The target is an IraD/Gp25-like domain-containing protein from Bacillota. Its site combines a helical surface with the loop that follows, and the binder is a nanobody of 126 residues. All structures and effects on binding here are evaluated computationally, without any measurement.

Target sequence: MELKLRDGDYVPDGQGGVERVEGARELLERVLWKLTVRRGSFPLLPELGSRLYLLPRAKPGERSALAAQYAAEALADEAGLVLNTVTFTESGGTSTLRLELEWRGESFTVETVL

Starting nanobody: QVQLVESGGGLVQAGGSLRLSCAASGRTSSILHVGWFRQAPGKEREIVGAIKWSNGLTYYADSVRGRVTISRDYAQNTVYLQMNSLKPEDTAVYYCAAVVYDDDDDDDDDDLTTYWGQGTQVTVSS

Backbone model:
């Protein structure tokens, strides 16, 4: 299952599969929020969000490892969430982050453009 | 500069619904996200939820999950907090806050500023 964002608009997966696991849509939206909001920017919750916005300032060879580190940091407070794989790719001026997750015994894929 | 005005508060019976509004004016194109917060008497201010300005992605605190919805109106630069199934413990002053990118000419995107509204009272009677 997969949720994607494009250029600031929400694009649902279109299949309804995430609706079969209660609370999964809310979880995946929360995951996307935490990956895409700048850590430290939200009032009263300085640990909400991620440092993924810093990737363009890092050396290209370090970005995949930092992306995995920043994604894990952003989701560390999600009880019951297992982050199995983080894949960071860059192509044509676009950076994409892909996460493979487990929650309540089910597998989910989250993908967002950074 | 961004200015925020909350409205829509009032007295409501337990089990009822209420919609709060947060109207933004000024340099609203620089808003990154808008959050809703509340502060009950004698308690610390806490998050209710938030919405990302560009794409409408929402975040909700666990204490209100399933009972509130945050949305925005592009045309009026307004963010809404719809609250359902209200309980006496939801009694609080509700604030909105916008985090904005400051366009100071100092060259980096680290210039974020938070603007707060003055709040609107919500009272839920049992």

Numbering is sequential along each chain and follows no antibody scheme. The target's helix presents Glu29, Arg30, Leu32, Trp33 and Thr36, while its loop presents Arg38, Ser41, Phe42, Pro43, Leu44 and Leu45. Each mutant carries one substitution in the binder and is compared with the parent, the best design so far.

We begin with V99F in CDR3, where valine rests against the target's Ser41 and Pro43. The substitution leaves the binder's predicted hold looser than the parent's. Phenylalanine also reaches the target's Phe42, and binder Tyr101 meets target Arg38, but binder Phe37 and Trp116 lose Pro43. The ring probably crowds its neighbours off the loop.

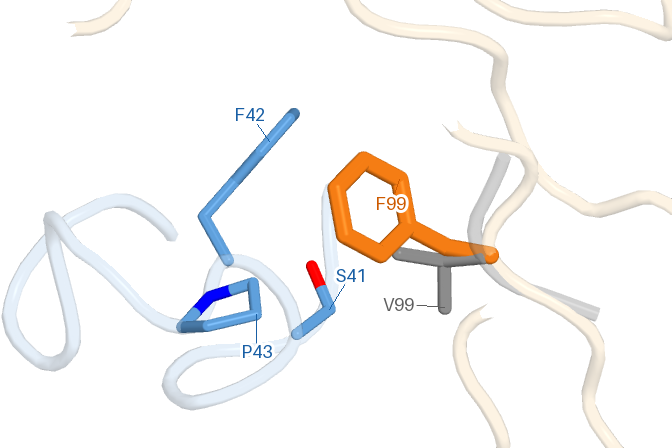
V99F beside target Ser41, Phe42 and Pro43, with the old side chain gray, the new one orange and target residues blue. These views use one predicted model apiece and draw its polar contacts as dashes; the discussion ignores those that don't recur across predictions.

H33G, in CDR1, removes a histidine that touches the target's Trp33, Val37 and Phe42 and hydrogen-bonds to Ser41. Given this substitution, the binder is predicted to bind far worse. No reliable complex emerges, suggesting that this position needs a side chain against the target's aromatic rings.

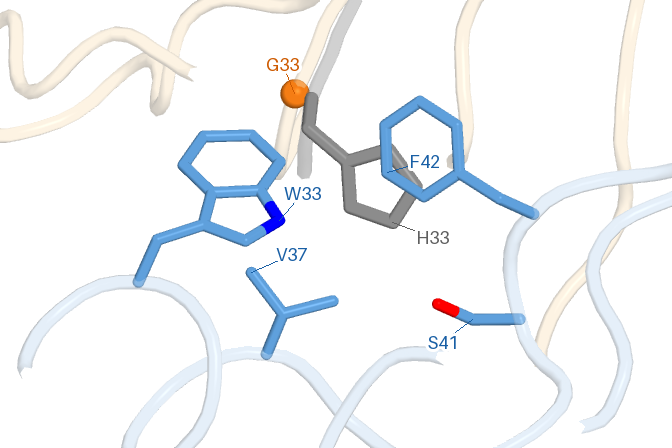
H33G with target Trp33, Val37, Ser41 and Phe42.

V99D puts an acid in place of the valine lying on the target's Ser41 and Pro43. Its predicted classification is strongly affinity-reducing. The binder cannot be placed with confidence, plausibly because a charge is costly to bury against proline.

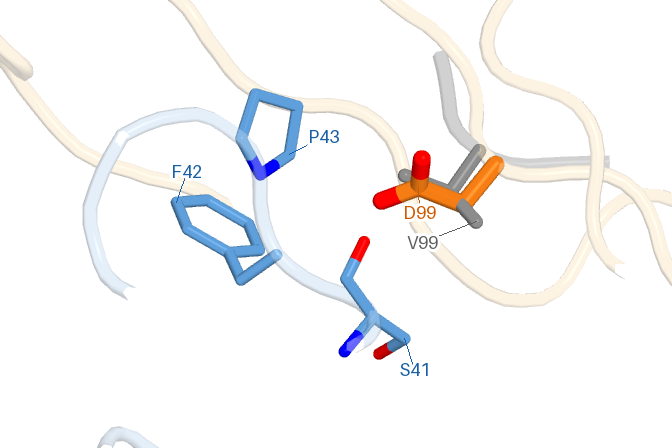
V99D with target Ser41, Phe42 and Pro43.

H33N exchanges the histidine contacting the target's Trp33, Val37, Ser41 and Phe42 for a smaller amide. Once it is introduced, the nanobody becomes a tighter binder in the model, and this mutant is the new parent. Asparagine keeps Trp33 and Phe42 but gives up Val37 and the hydrogen bond, while binder Leu112 leaves Ser41. These losses do not explain the gain, though a compact polar group may fit more comfortably.

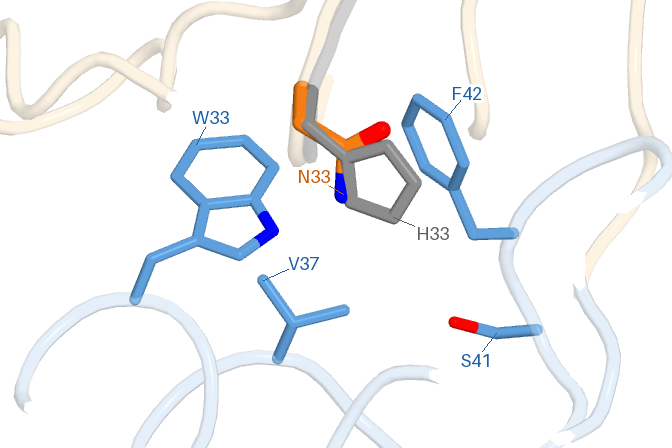
H33N with target Trp33, Val37, Ser41 and Phe42.

L57I alters a CDR2 leucine that lies along the target's Glu29, Leu32 and Trp33. The modelled hold stays about as it was, so the parent is retained. Isoleucine trades the target's Trp33 for Leu5, apparently an even exchange of hydrophobic contact.

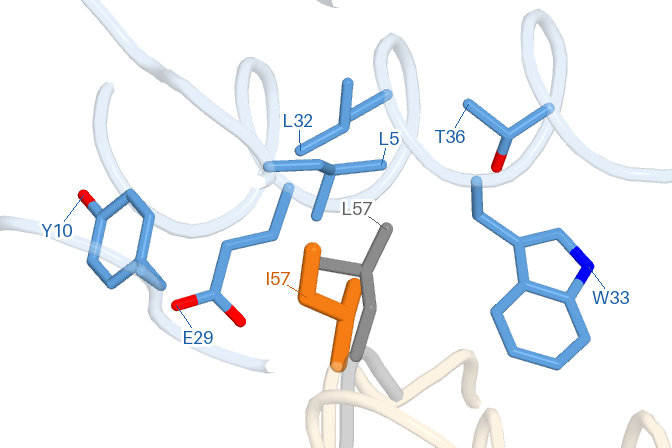
L57I with target Leu5, Glu29, Leu32 and Trp33.

Y59W enlarges a CDR2 tyrosine set against the target's Arg30, Trp33 and Leu48. With it, the binder is expected to bind worse. Tryptophan keeps Arg30 and Trp33 but meets Leu45 instead of Leu48, so the broader ring may sit less well in this space.

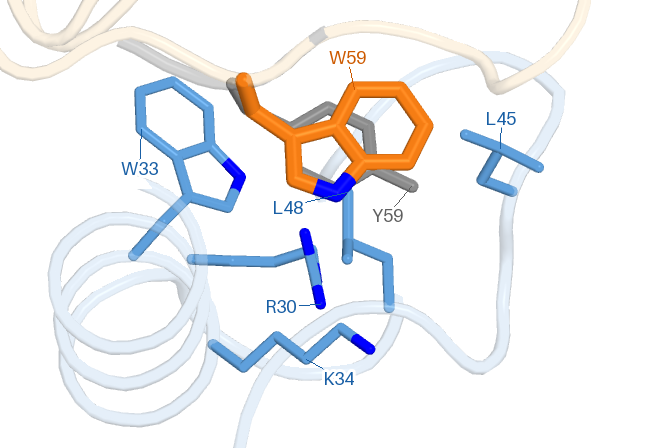
Y59W with target Arg30, Trp33, Leu45 and Leu48.

T114F replaces a CDR3 threonine that touches the target's Pro43. The prediction classes it as affinity-reducing. Phenylalanine keeps Pro43 and adds the target's Ser41, which binder Leu112 also regains. The extra contact brings no benefit, perhaps because the ring is too bulky beside the loop.

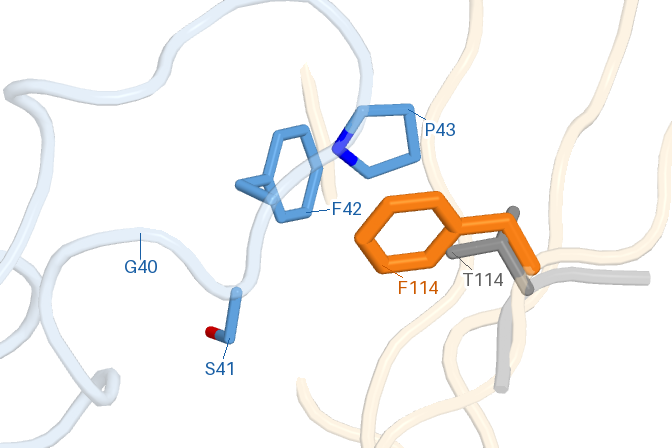
T114F with target Ser41, Phe42 and Pro43.

G35E adds a side chain in CDR1 where glycine only grazes the target's Phe42. The nanobody becomes a much weaker binder in the calculation. Glutamate and binder Tyr59 now touch Phe42, but binder Asn33 loses that ring, and binder Phe37 loses both it and Pro43. The new side chain seems to intrude on the space Phe42 needs, bringing a charge with it.

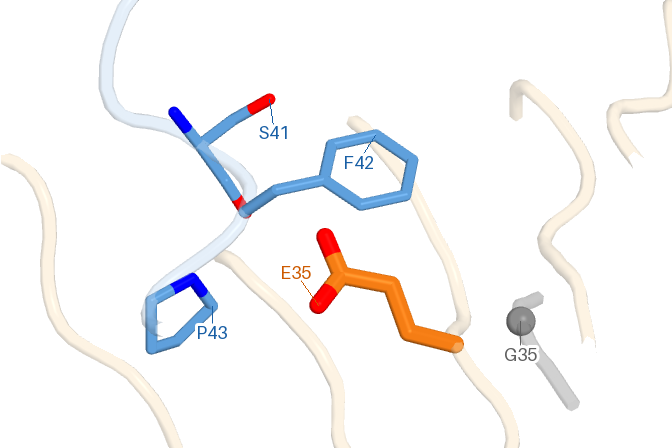
G35E with target Ser41, Phe42 and Pro43.

V99L lengthens the valine, which in this parent touches only the target's Pro43. The computed grip is looser. Leucine contacts the target's Ser41 instead, suggesting that valine's short, branched shape suits the proline better.

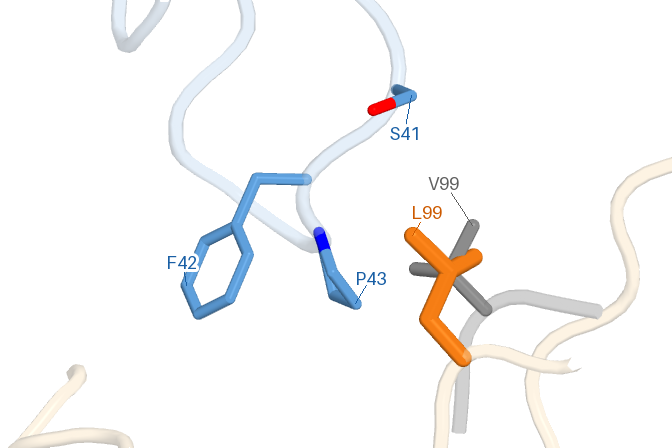
V99L with target Ser41, Phe42 and Pro43.

D107M changes a CDR3 aspartate that just brushes the target's Arg57. The mutant is expected to bind much as the parent does, and is not adopted. Methionine finds no lasting partner, consistent with a position outside the working interface.

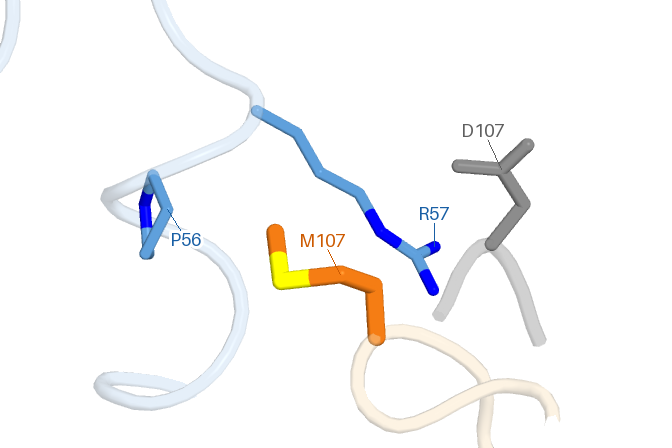
D107M near target Pro56 and Arg57, with the old binder overlaid on the new pose.

T114V swaps the hydroxyl of the threonine on the target's Pro43 for a methyl group. It is predicted to be roughly affinity-neutral, and the parent stands. Valine keeps the same contact. Taken with T114F, this suggests that size matters more here than polarity.

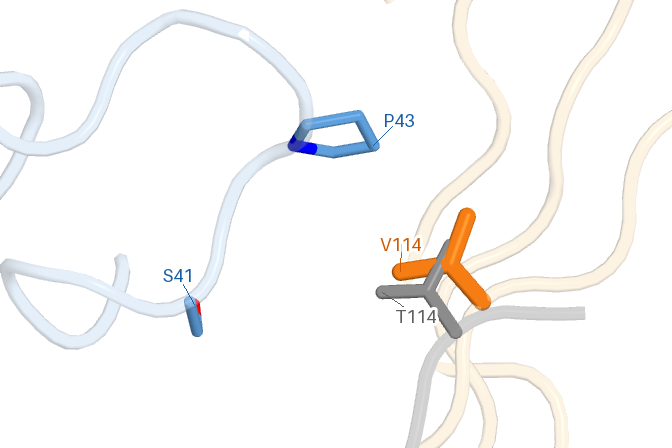
T114V with target Ser41 and Pro43.

D107H tries a ring in place of the aspartate at the fringe of the target's Arg57. The modelled binder becomes neither clearly tighter nor weaker, so aspartate stays. Like methionine, histidine has no stable contact, which probably accounts for the tolerance.

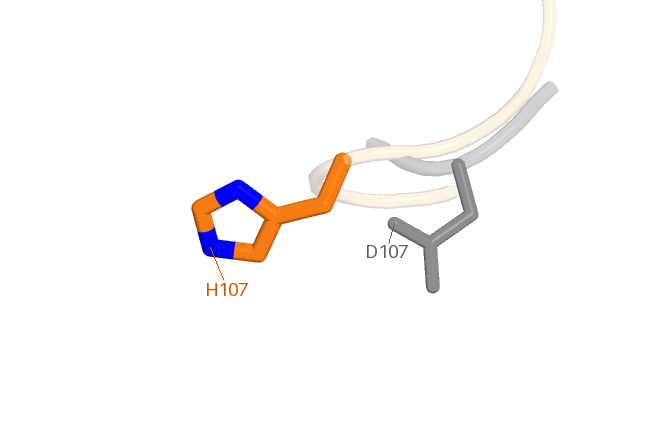
D107H, with no target residue close enough to draw.

N33L replaces the asparagine against the target's Trp33 and Phe42 with a hydrophobic residue of similar size. This loosens the predicted hold. Leucine keeps both rings and recovers the target's Val37, while binder Leu112 returns to Ser41. Histidine also made these contacts and also trailed asparagine, so reaching further seems not to help here.

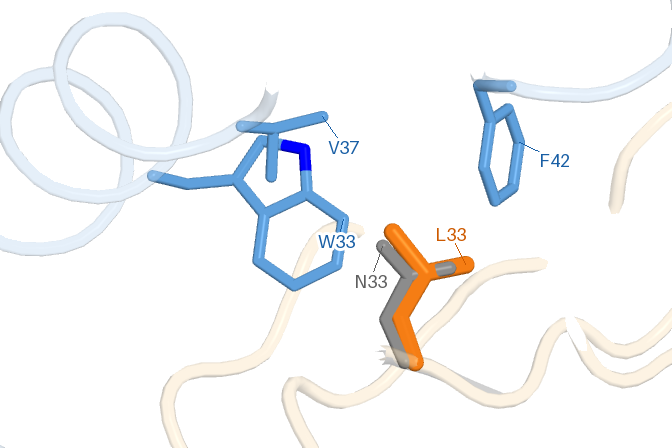
N33L with target Trp33, Val37 and Phe42.

G35F places an aromatic ring where glycine skims the target's Phe42. Given it, the binder is expected to bind far worse. The ring meets the target's Phe42 and Pro43, but binder Asn33 and Phe37 lose Phe42, and binder Tyr59 loses target Leu48. Since acidic and aromatic side chains both do badly, lack of room is the likely common cause.

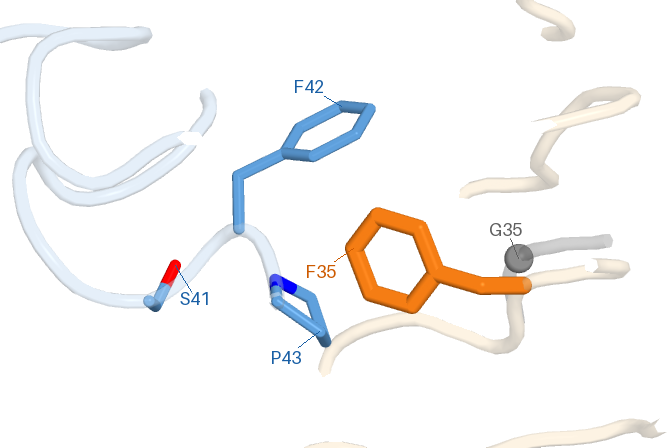
G35F with target Ser41, Phe42 and Pro43.

L32V shortens a CDR1 leucine of the binder that has no persistent contact with the target. Its computed classification is affinity-enhancing, and it joins H33N in the new parent. Valine makes no such contact either, so the interface offers no explanation. An indirect effect on the shape of CDR1, next to binder Asn33, is one possibility.

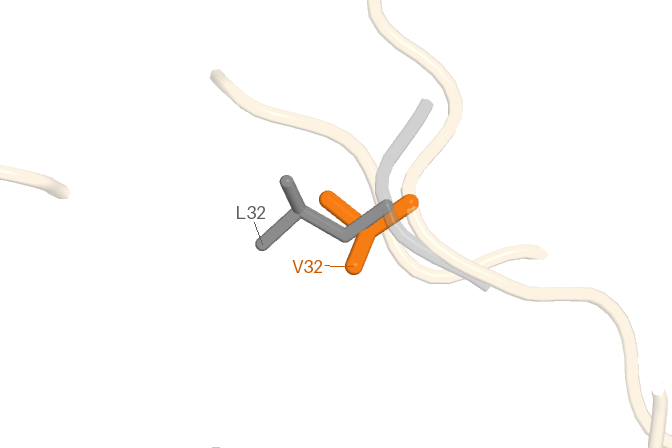
L32V, with no target residue close enough to draw.

D109E extends a CDR3 aspartate that paired with the target's Arg38 and Arg57 in the starting design but has no regular partner in this parent. The nanobody becomes neither a tighter nor a weaker binder to any clear degree in the model, and the parent is kept. Glutamate lies against Arg57 and forms a salt bridge with it. Such a pair may gain little when it competes with water and restrains a flexible loop.

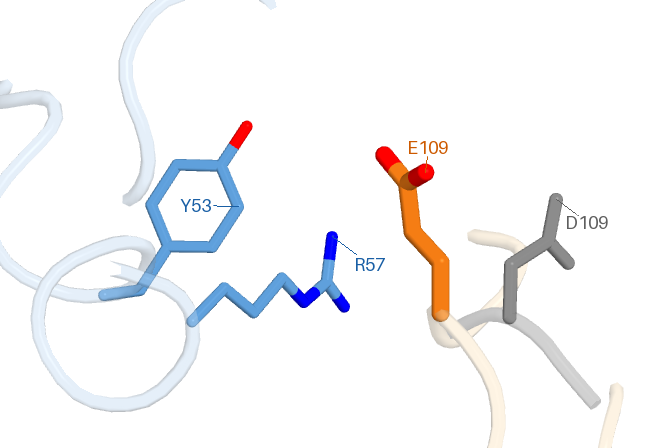
D109E with target Tyr53 and Arg57.

V99L is now tried on the parent carrying L32V, where binder Val99 still sits on the target's Pro43. It leaves the predicted hold looser. Leucine again trades Pro43 for Ser41, supporting the idea that this spot needs a particular shape as well as a nonpolar side chain.

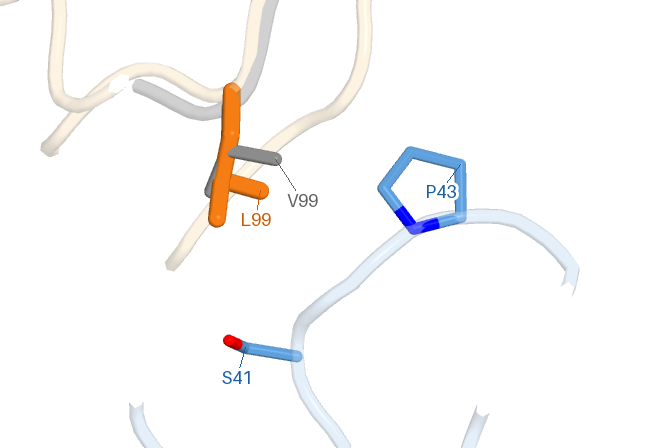
V99L with target Ser41 and Pro43.

N55G removes a CDR2 asparagine that comes only lightly against the target's Asp9. With this substitution the binder is predicted to bind better, and the mutant becomes the parent. Glycine makes no lasting contact, leaving the gain unexplained by any new interaction. It may ease the CDR2 turn, since glycine adopts backbone angles that strain most residues.

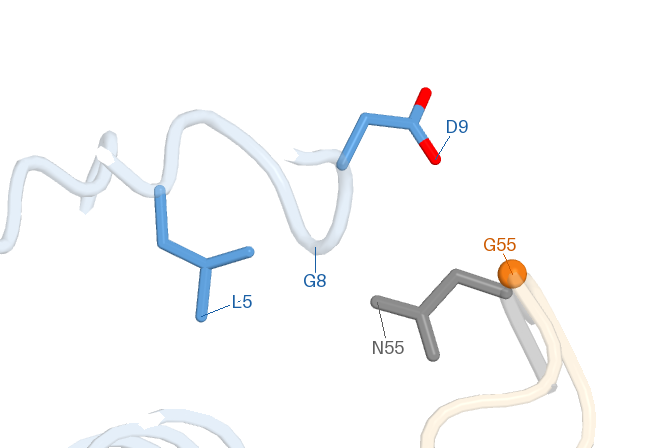
N55G with target Leu5, Gly8 and Asp9.

The best design overall combines L32V, H33N and N55G. It is predicted to bind far better than the starting nanobody, and its interface is modelled with confidence.

Final nanobody: QVQLVESGGGLVQAGGSLRLSCAASGRTSSIVNVGWFRQAPGKEREIVGAIKWSGGLTYYADSVRGRVTISRDYAQNTVYLQMNSLKPEDTAVYYCAAVVYDDDDDDDDDDLTTYWGQGTQVTVSS

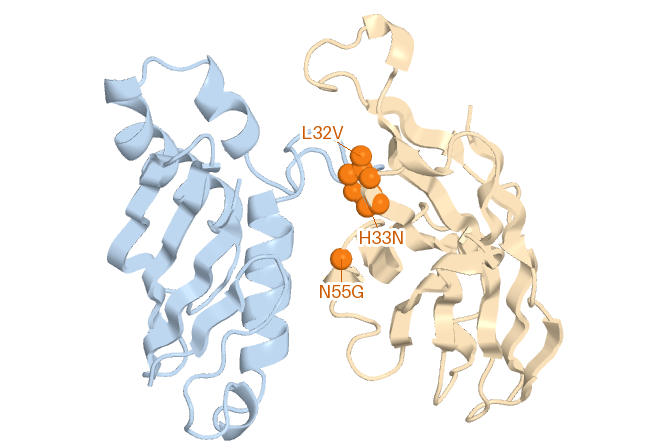
The final complex, with the target pale blue, the binder pale orange and side chains that differ from the start as orange spheres.

For this target, the predictions favor close, uncrowded packing around its Trp33, Phe42 and Pro43. On the binder, that means a compact polar asparagine at 33, glycine at 35, valine at 99, and a small threonine or valine at 114. Tyrosine is preferred to tryptophan at 59, while leucine and isoleucine serve about equally at 57. Binder valine 32 and glycine 55 are favored too, probably indirectly.

Other contacts in the final model were not tested by substitution. Binder Phe37, Arg45, Ile47, Ala50 and Trp116 cover the target's hydrophobic loop, binder Lys52 hydrogen-bonds to target Thr36, and binder Asp110 pairs with target Arg38 and Arg57.

The predictions argue against stripping the side chain from binder position 33, adding one at 35, putting charge or extra bulk at 99, or placing a large ring at 114. The substitutions tried at 107 and 109 make little difference. Above all, an added contact is no sure gain, especially when it pushes neighbouring binder residues off the target's Phe42 or Pro43.